# Reading a minibinder's interface with a galaxin-like protein

The target is the galaxin-like repeats domain-containing protein of Ridgeia piscesae, possibly just one domain of it: MSRLQLVLCGLLLIACGSEGWFSDRKECSGTPYNSFTHLCCSDTLHEKTGFNDCCQGELYDKRTAFCWMSYSLMSYTLKCSGKPYHFRKEKCCGGQIMPTYDPSVDCCDGQIIDTSKYVCQKGNVKPL

The starting design is a 76-residue minibinder: QNFNLYKPVDNEEEFQEYKKEIIEKIKEVAKEYGISEKITNQMISYVKSKPLEESDEMTEPIQFLLQYYVQKLEEQ

Predicted complex (target, then binder):
Amino acid sequence: MSRLQLVLCGLLLIACGSEGWFSDRKECSGTPYNSFTHLCCSDTLHEKTGFNDCCQGELYDKRTAFCWMSYSLMSYTLKCSGKPYHFRKEKCCGGQIMPTYDPSVDCCDGQIIDTSKYVCQKGNVKPL
Amino acid sequence: QNFNLYKPVDNEEEFQEYKKEIIEKIKEVAKEYGISEKITNQMISYVKSKPLEESDEMTEPIQFLLQYYVQKLEEQ
């Protein structure tokens, strides 16, 4: 929309003949709110945090979960020998949880290795 | 196993090529590890349905699902 069209529509509210961008109110259980700053989830208003969202009426944190196909809330949780870990922060190496972003360690064929002393080549631990 | 599929894209042409790469990776992993055709097709449909403006949020669910199912199949 051009700047001129927005100004004319704003100045001629009645002449627009619609509740288009002048009727920008969204409602949460009958309560108007600003969708740029808040979200409505299960009839409750929440401030947007940059990482919260709503999946089938359940408020969740996008850093720890996602709304699969718009209806199935799925946690980014995996298991390592029965212990839970976060897919984005850790990984499972031979039954042991290790951090994903730590360049001093690596996982080689189920073994955690010290990368200052070893390298993993095609699944084999080799001294440097 | 790490399925790092993220690739920054700036336009529709790059995005369509990126989608093809992700879909091919989904098929490769599914064939290698025996992920069911139903689950494979759901992942492919998800990728095909995503517009460019959702590119940054498209990849991570796929990376997780691939790792989740590979892990489950290896634990059998």
């Amino acid at each position: 929309m051009s700047r001129l069209q927005l100004v004319l529509c704003g100045l001629l509210l009645i002449a627009c003949g619609s509740e288009g961008w002048f009727s920008d109110r969204k409602e949460c259980s009958g309560t108007p709110y600003n969708s740029f700053t808040h979200l409505c989830c299960s009839d409750t208003l929440h401030e947007k945090t940059g990482f919260n969202d709503c999946c089938q009426g359940e408020l969740y944190d996008k850093r720890t979960a996602f709304c699969w196909m718009s209806y199935s809330l799925m946690s980014y949780t995996l298991k390592c020998s029965g212990k839970p870990y976060h897919f984005r922060k850790e990984k499972c190496c031979g039954g042991q949880i290790m951090p994903t972003y730590d360049p001093s360690v690596d996982c080689c064929d189920g073994q955690i290795i010290d990368t200052s002393k070893y390298v993993c080549q095609k699944g084999n631990v080799k001294p440097l | 196993q790490n399925f790092n599929l993220y690739k920054p894209v700036d336009n529709e042409e790059e995005f369509q090529e990126y989608k093809k790469e992700i879909i091919e990776k989904i098929k490769e992993v599914a064939k290698e590890y025996g992920i069911s055709e139903k689950i494979t097709n759901q992942m492919i449909s998800y990728v095909k349905s995503k517009p460019l403006e959702e590119s940054d949020e498209m990849t991570e669910p796929i990376q997780f699902l691939l790792q989740y199912y590979v892990q489950k199949l290896e634990e059998q």

The target site spreads over strands, which carry F66, W68, Y71, M74, L78 and K79, and loops, which carry M69, Y76, F87 and R88. The binder meets this largely aromatic and greasy surface with helix 2 (Q42, Y46) and helix 3 (E60 through Q71). Every structure here is computed, and every verdict on binding is inferred from those structures, with nothing measured.

Changes always refer to the binder, and each step is built on, and compared with, the best design so far.

## 1. I62F+Q67S

Would dropping I62F+Q67S mean missing a better binder? No, predicted binding falls sharply. In helix 3, I62 has no lasting target contact, while Q67 lies against target L78 and F87. Serine may be too short to cover them, or phenylalanine may crowd the binder's fold. The variant cannot be placed reliably, so we cannot tell.

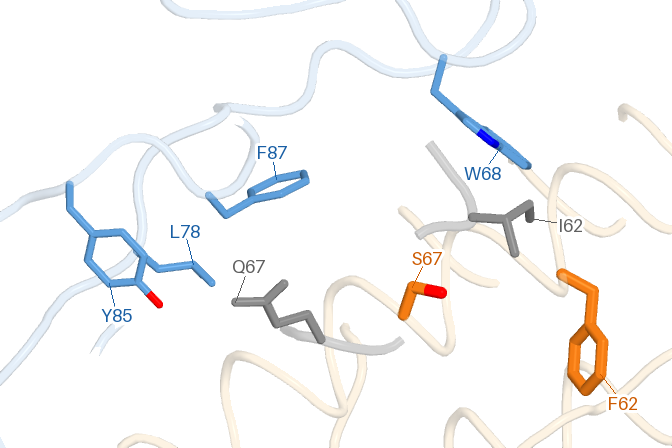
Q67S and I62F near target W68, L78, Y85 and F87, with old side chains gray, new ones orange and target residues blue. Throughout, dashed lines are the polar contacts of just the one model drawn; some don't hold up in repeat predictions, and the text doesn't count them.

## 2. E37K+P61K

Does E37K+P61K make a weaker binder? No, a stronger one is predicted, and both changes carry forward. Position 37, in helix 2, stays off the target. K61 touches target F66 as proline did, and may suit helix 3 better. Binder N2 also gains a hydrogen bond to the backbone of target C92, though E60 and F64 give up some packing.

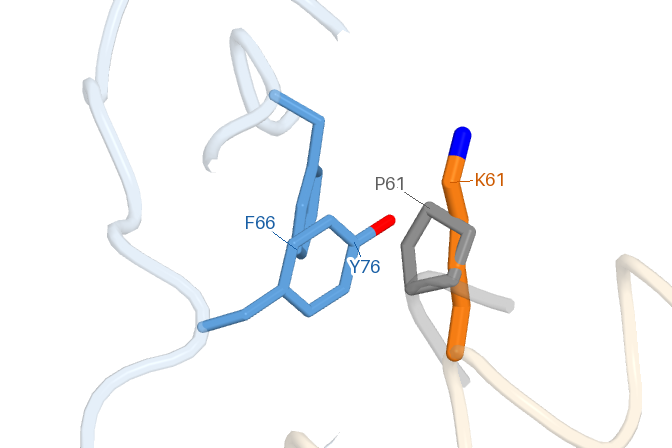
P61K beside target F66 and Y76.

## 3. F64K+Q67H+Q71S

Does F64K+Q67H+Q71S favour binding or disfavour it? It strongly disfavours it in the prediction, leaving no trustworthy complex. Binder F64 sits among target F66, M74, S75, Y76, L78 and F87, where burying a charge should be costly. But the side chains that touch target L78 (Q67) and bond to the K79 backbone (Q71) are replaced too.

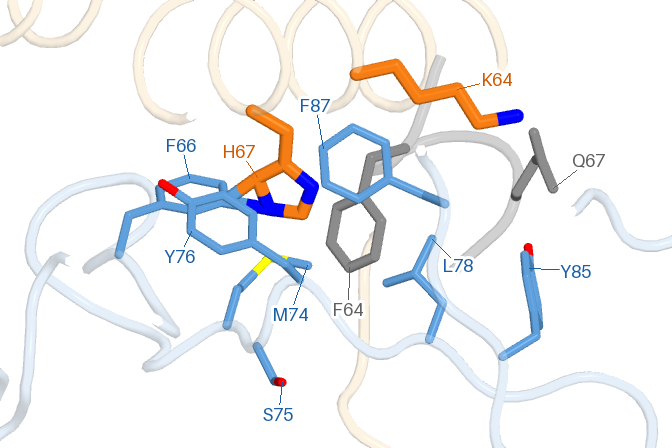
F64K and Q67H with target F66, M74, Y76, L78 and F87.

## 4. M43L+Q67L

Is M43L+Q67L likely to hurt the interaction? No, predicted binding stays about the same, and neither change is kept. L43, in helix 2, rests against target W68, which methionine only grazed, and L67 covers target L78 and F87 as glutamine did. Binder N2 loses its hydrogen bond. Position 67 apparently can do without a polar tip.

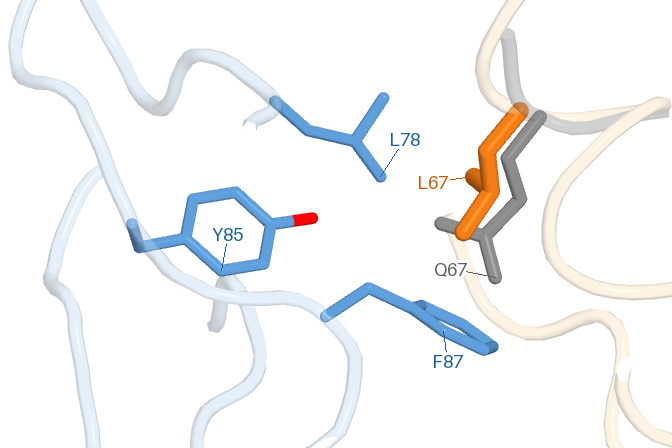
Q67L beside target L78, Y85 and F87.

## 5. Q42M+Q63N+E75K

Would we miss a better binder by skipping Q42M+Q63N+E75K? No, it is predicted to be far worse. M42 extends its contact from target M69 to W68 and Y71, and position 63 still only brushes target F87. However, K75 brings positive charge near target K79, and binder Q71 stops resting against that lysine. Repulsion may outweigh the added packing.

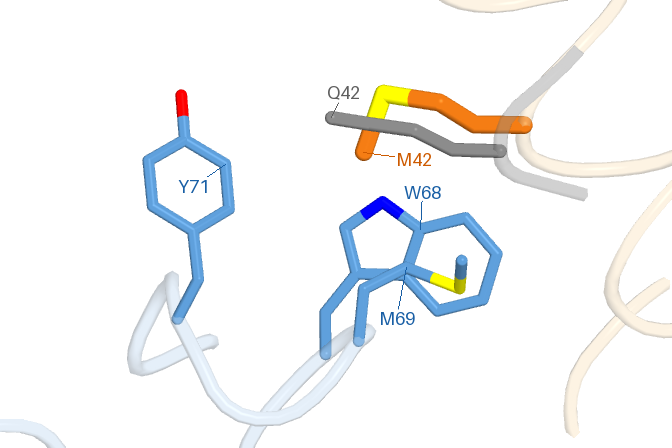
Q42M beside target W68, M69 and Y71.

## 6. T59V+E60V+Y68H

Does T59V+E60V+Y68H weaken binding? No, predicted binding improves, and all three changes stay. V59 makes no steady target contact. V60 gives up glutamate's salt bridge to target R88 but nestles against R88 and F87, while binder E57 takes over the bridge. H68 keeps target M74 and lets go of L78. The rearrangement around R88 may help, though no change is tested alone.

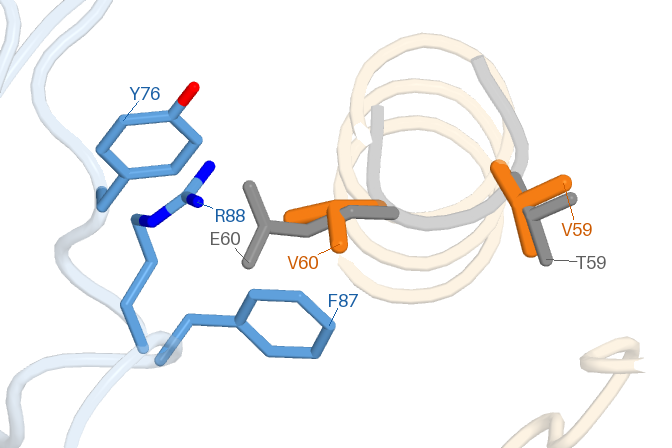
E60V and T59V near target Y76, F87 and R88.

## 7. F64I+Y69I

Does F64I+Y69I help binding or hinder it? It hinders it greatly, by prediction. I64 still meets target F66, Y76 and F87 but misses L78, and binder position 69 loses its faint touch on target W68 and M74. The E57 salt bridge goes too. A branched side chain may fill this patch less well than a flat ring.

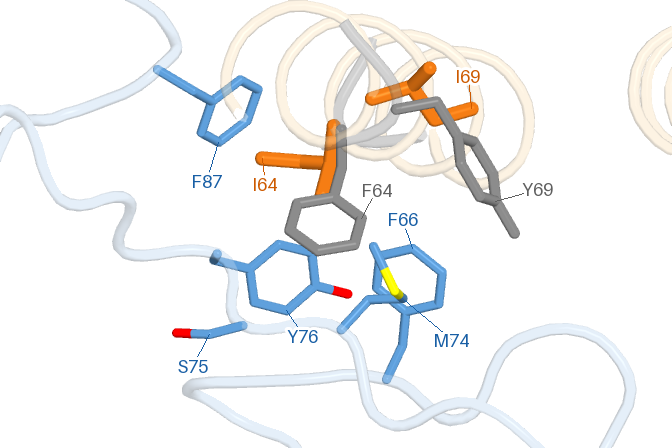
F64I and Y69I with target F66, M74, Y76 and F87, the old binder laid onto the new pose.

## 8. Q42W+F64Y

Should we expect Q42W+F64Y to hurt? Yes, the computed loss is large. Yet W42 adds target W68 to its M69 contact, and Y64 keeps the ring's partners while hydrogen bonding to the backbone of target T77. Only binder Q71's packing against target K79 is lost. The contacts do not explain so steep a fall.

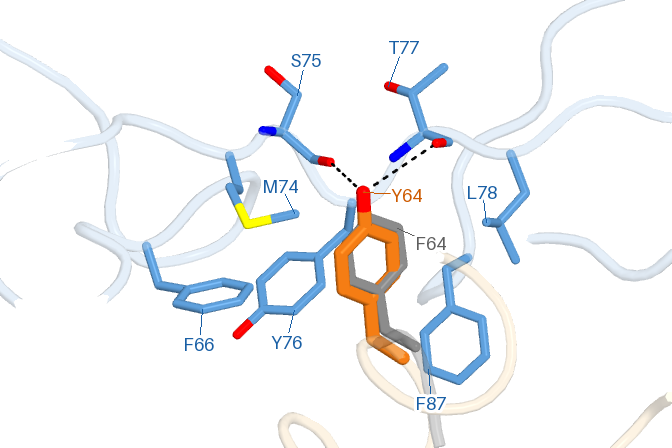
F64Y among target F66, M74, Y76, T77, L78 and F87.

## 9. F64H+Q67K

Would passing over F64H+Q67K cost us a better binder? No, it is predicted to bind far worse, with no dependable placement. The old side chains both lie against target L78 and F87. A smaller, polar ring and a charged neighbour probably suit that greasy surface poorly.

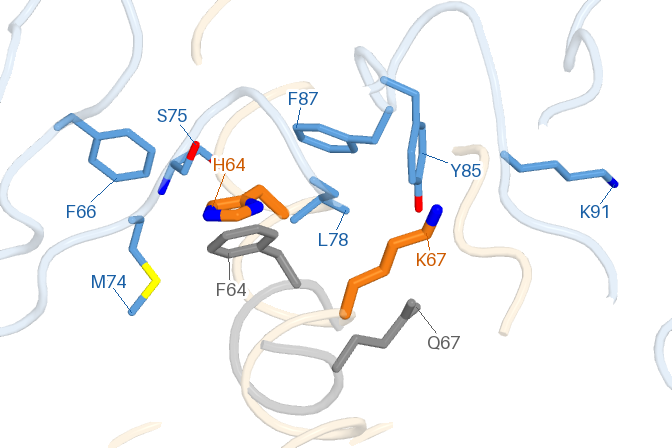
F64H and Q67K with target F66, M74, L78 and F87.

## 10. Q42I+F64I+E75A

Is the binder weaker with Q42I+F64I+E75A? Yes, much weaker in the model, and it shifts on the target. I42 trades target M69 for W68, I64 loses F87, and A75 no longer grazes K79. The binder's N-terminus gains contacts with target K91 and C92, but Y46 leaves W68, and both E57 and V60 leave R88. Gains at the edge apparently cannot repay those losses.

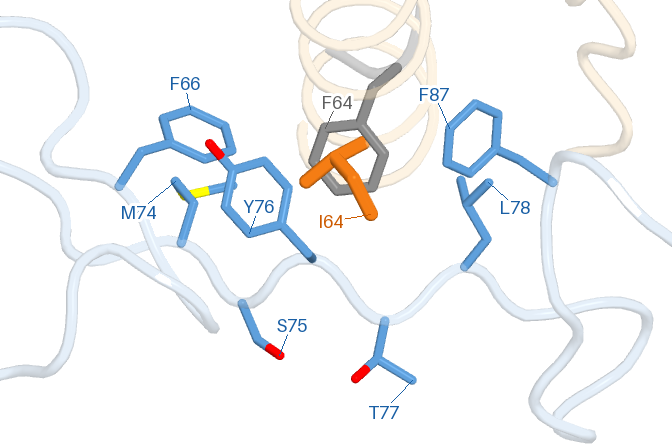
F64I among target F66, M74, Y76, L78 and F87.

## 11. Y46F+F64Y+Q71R

Which way does Y46F+F64Y+Q71R move binding? Steeply downward, the prediction says, with no credible arrangement to inspect. Y46 loses its hydroxyl beside target W68, F64 gains one in the hydrophobic patch, and arginine replaces the glutamine bonded to target K79's backbone. Like charges could repel there, but the causes cannot be separated.

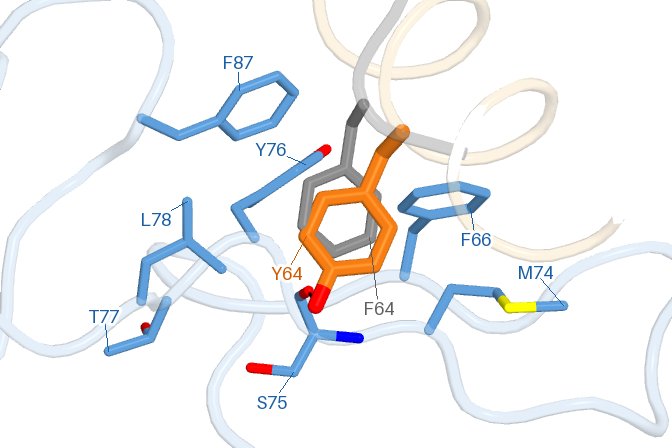
F64Y with target F66, M74, Y76, L78 and F87.

## 12. D10K+Q42E

Is D10K+Q42E likely to harm the interaction? No, it is predicted to help, and both changes carry forward. Position 10, in a loop, stays clear of the target. Where Q42 touched only target M69, E42 lies against W68, M69 and Y71 and hydrogen bonds to W68 and Y71. A carboxylate can accept bonds from tryptophan's NH and tyrosine's hydroxyl, making E42 the likelier contributor.

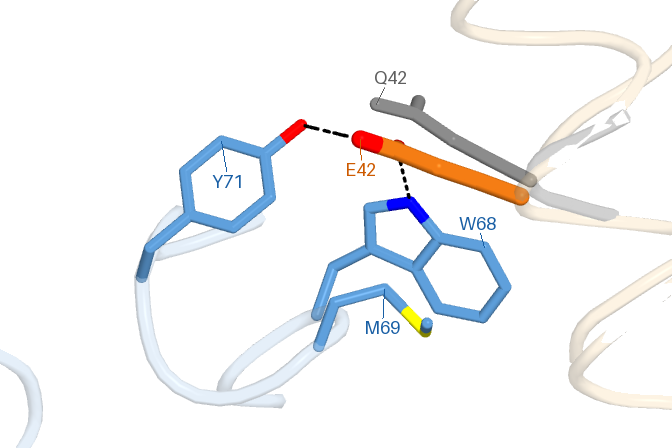
Q42E beside target W68, M69 and Y71.

## 13. M43I+V60I+E75Q

Would leaving out M43I+V60I+E75Q forfeit a better binder? No, predicted binding declines. I60 reaches target F87 as well as R88, and Q75 loses a faint contact with K79. I43 only skims target W68, where methionine now sits snugly, and binder E42 loses its hold on W68 and M69. That loosening of helix 2 may be the cost.

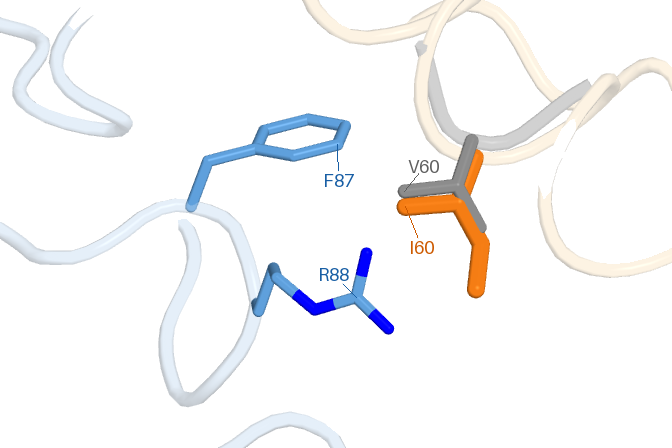
V60I beside target F87 and R88.

## 14. K61V+Y69M

Does K61V+Y69M make binding weaker? Yes, far weaker by prediction, and the binder's position becomes uncertain. K61 lay against target F66, whereas binder Y69 hardly reached target M74. Valine may lack lysine's reach, or the tyrosine may support the binder's own fold.

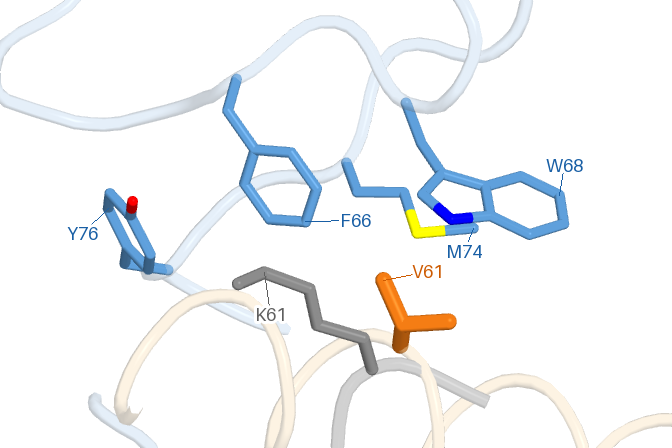
K61V with target F66, W68, M74 and Y76.

## 15. K38M+Q67M

Does K38M+Q67M work for binding or against it? Against it, in the model. M67 preserves the contacts with target L78 and F87. In helix 2, however, M38 cannot make lysine's hydrogen bond to target Y71, and binder E42 slips away from target W68 and M69. Since leucine was tolerated at 67, position 38 is the likelier cause.

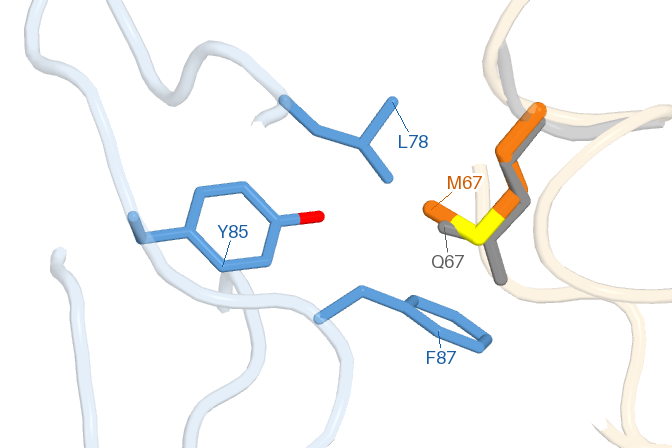
Q67M beside target L78, Y85 and F87.

## 16. L65W+Q67M+Q71H

Might L65W+Q67M+Q71H damage the interaction? Yes, severely in the prediction, which yields no convincing complex. L65 fits against target F66 and W68, where tryptophan may be too bulky. Q67's contacts with target L78 and F87, and Q71's bond to the K79 backbone, are also at stake.

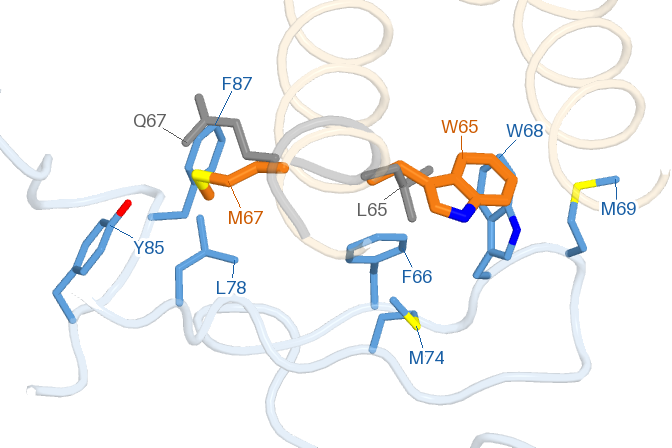
Q67M and L65W with target F66, W68, L78 and F87, the variant laid onto the earlier design's pose.

## 17. V60E+K61D

If we discard V60E+K61D, do we lose a better binder? No, predicted binding drops heavily, and no placement can be trusted. Glutamate at 60 paired with target R88 in earlier designs, so suspicion falls more on D61. It puts a short, charged side chain where lysine lay against target F66, and crowds acids together near binder E57.

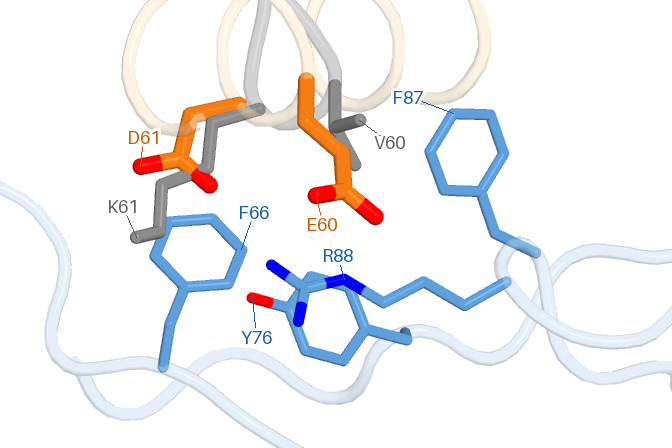
K61D and V60E with target F66, Y76, F87 and R88.

## 18. V60I+Q71S+E75R

Does V60I+Q71S+E75R give a weaker binder? Yes, the prediction is worse. I60 still touches target R88, but S71 loses both the packing and the backbone hydrogen bond at target K79, and R75 makes no lasting contact. Binder Q67 gains a bond to target Y85, apparently too little to compensate.

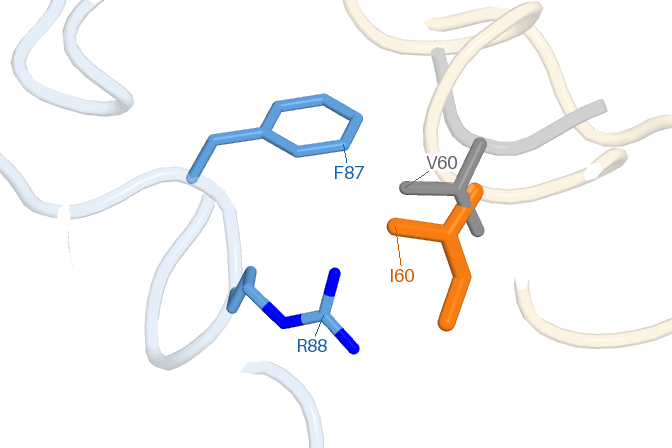
V60I next to target F87 and R88.

## 19. E57W+V60Y

Does E57W+V60Y favour binding or disfavour it? It is predicted to disfavour it strongly. W57 gives up the salt bridge to target R88 and merely brushes Y76. Y60 covers target F87 and R88, but binder Q63 leaves F87 and M43 leaves target W68. Despite new contacts with target M74 and Y85, these rings seem a poor exchange for the charge pair.

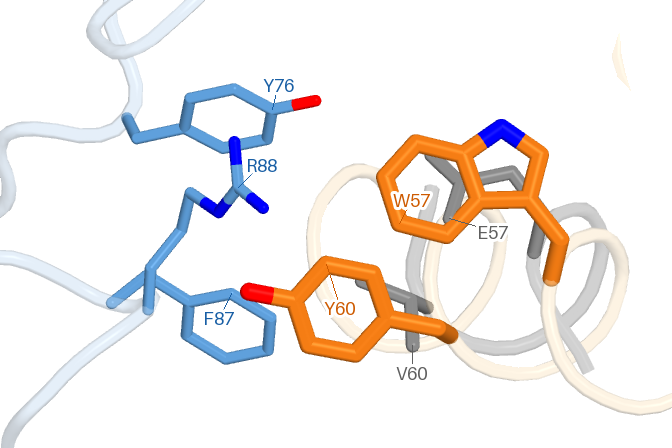
V60Y and E57W near target Y76, F87 and R88.

## What this target wants

The best design overall comes from step 12 and carries D10K+E37K+Q42E+T59V+E60V+P61K+Y68H. It is predicted to bind far better than the start, with a confidently modelled interface: QNFNLYKPVKNEEEFQEYKKEIIEKIKEVAKEYGISKKITNEMISYVKSKPLEESDEMVVKIQFLLQHYVQKLEEQ

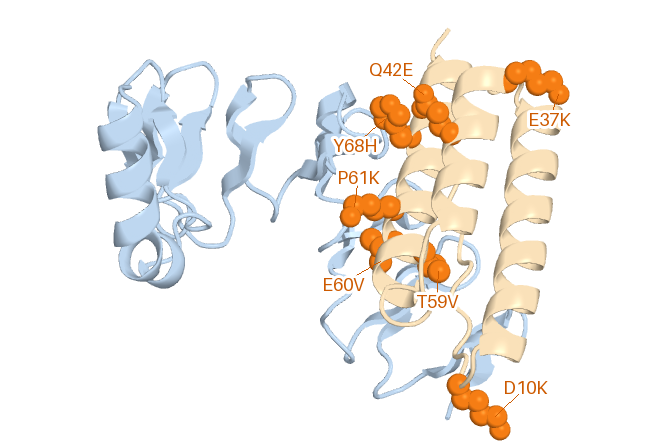
The whole final complex, target pale blue and binder pale orange, with side chains that differ from the start as orange spheres.

The predictions favor phenylalanine at binder position 64, amid target F66, M74, Y76, L78 and F87. Every variant replacing it fares far worse, though each carries other changes. Around it, they favor lysine at 61 and leucine at 65 against target F66, histidine at 68 against M74, and an uncharged glutamine or leucine at 67 over L78 and F87.

At the rim, they favor matched polar partners. E42 bonds to target W68 and Y71, supported by K38 at Y71 and by M43 and Y46 against W68. E57 pairs with target R88, with a small valine beside it at 60. Q71 reaches the backbone of target K79, and N2 that of C92.

The predictions argue against charge in the central patch, aspartate at 61, positive charge near target K79, bulky rings at 57, 60 or 65, and trading the rim's hydrogen bonds for hydrophobic bulk.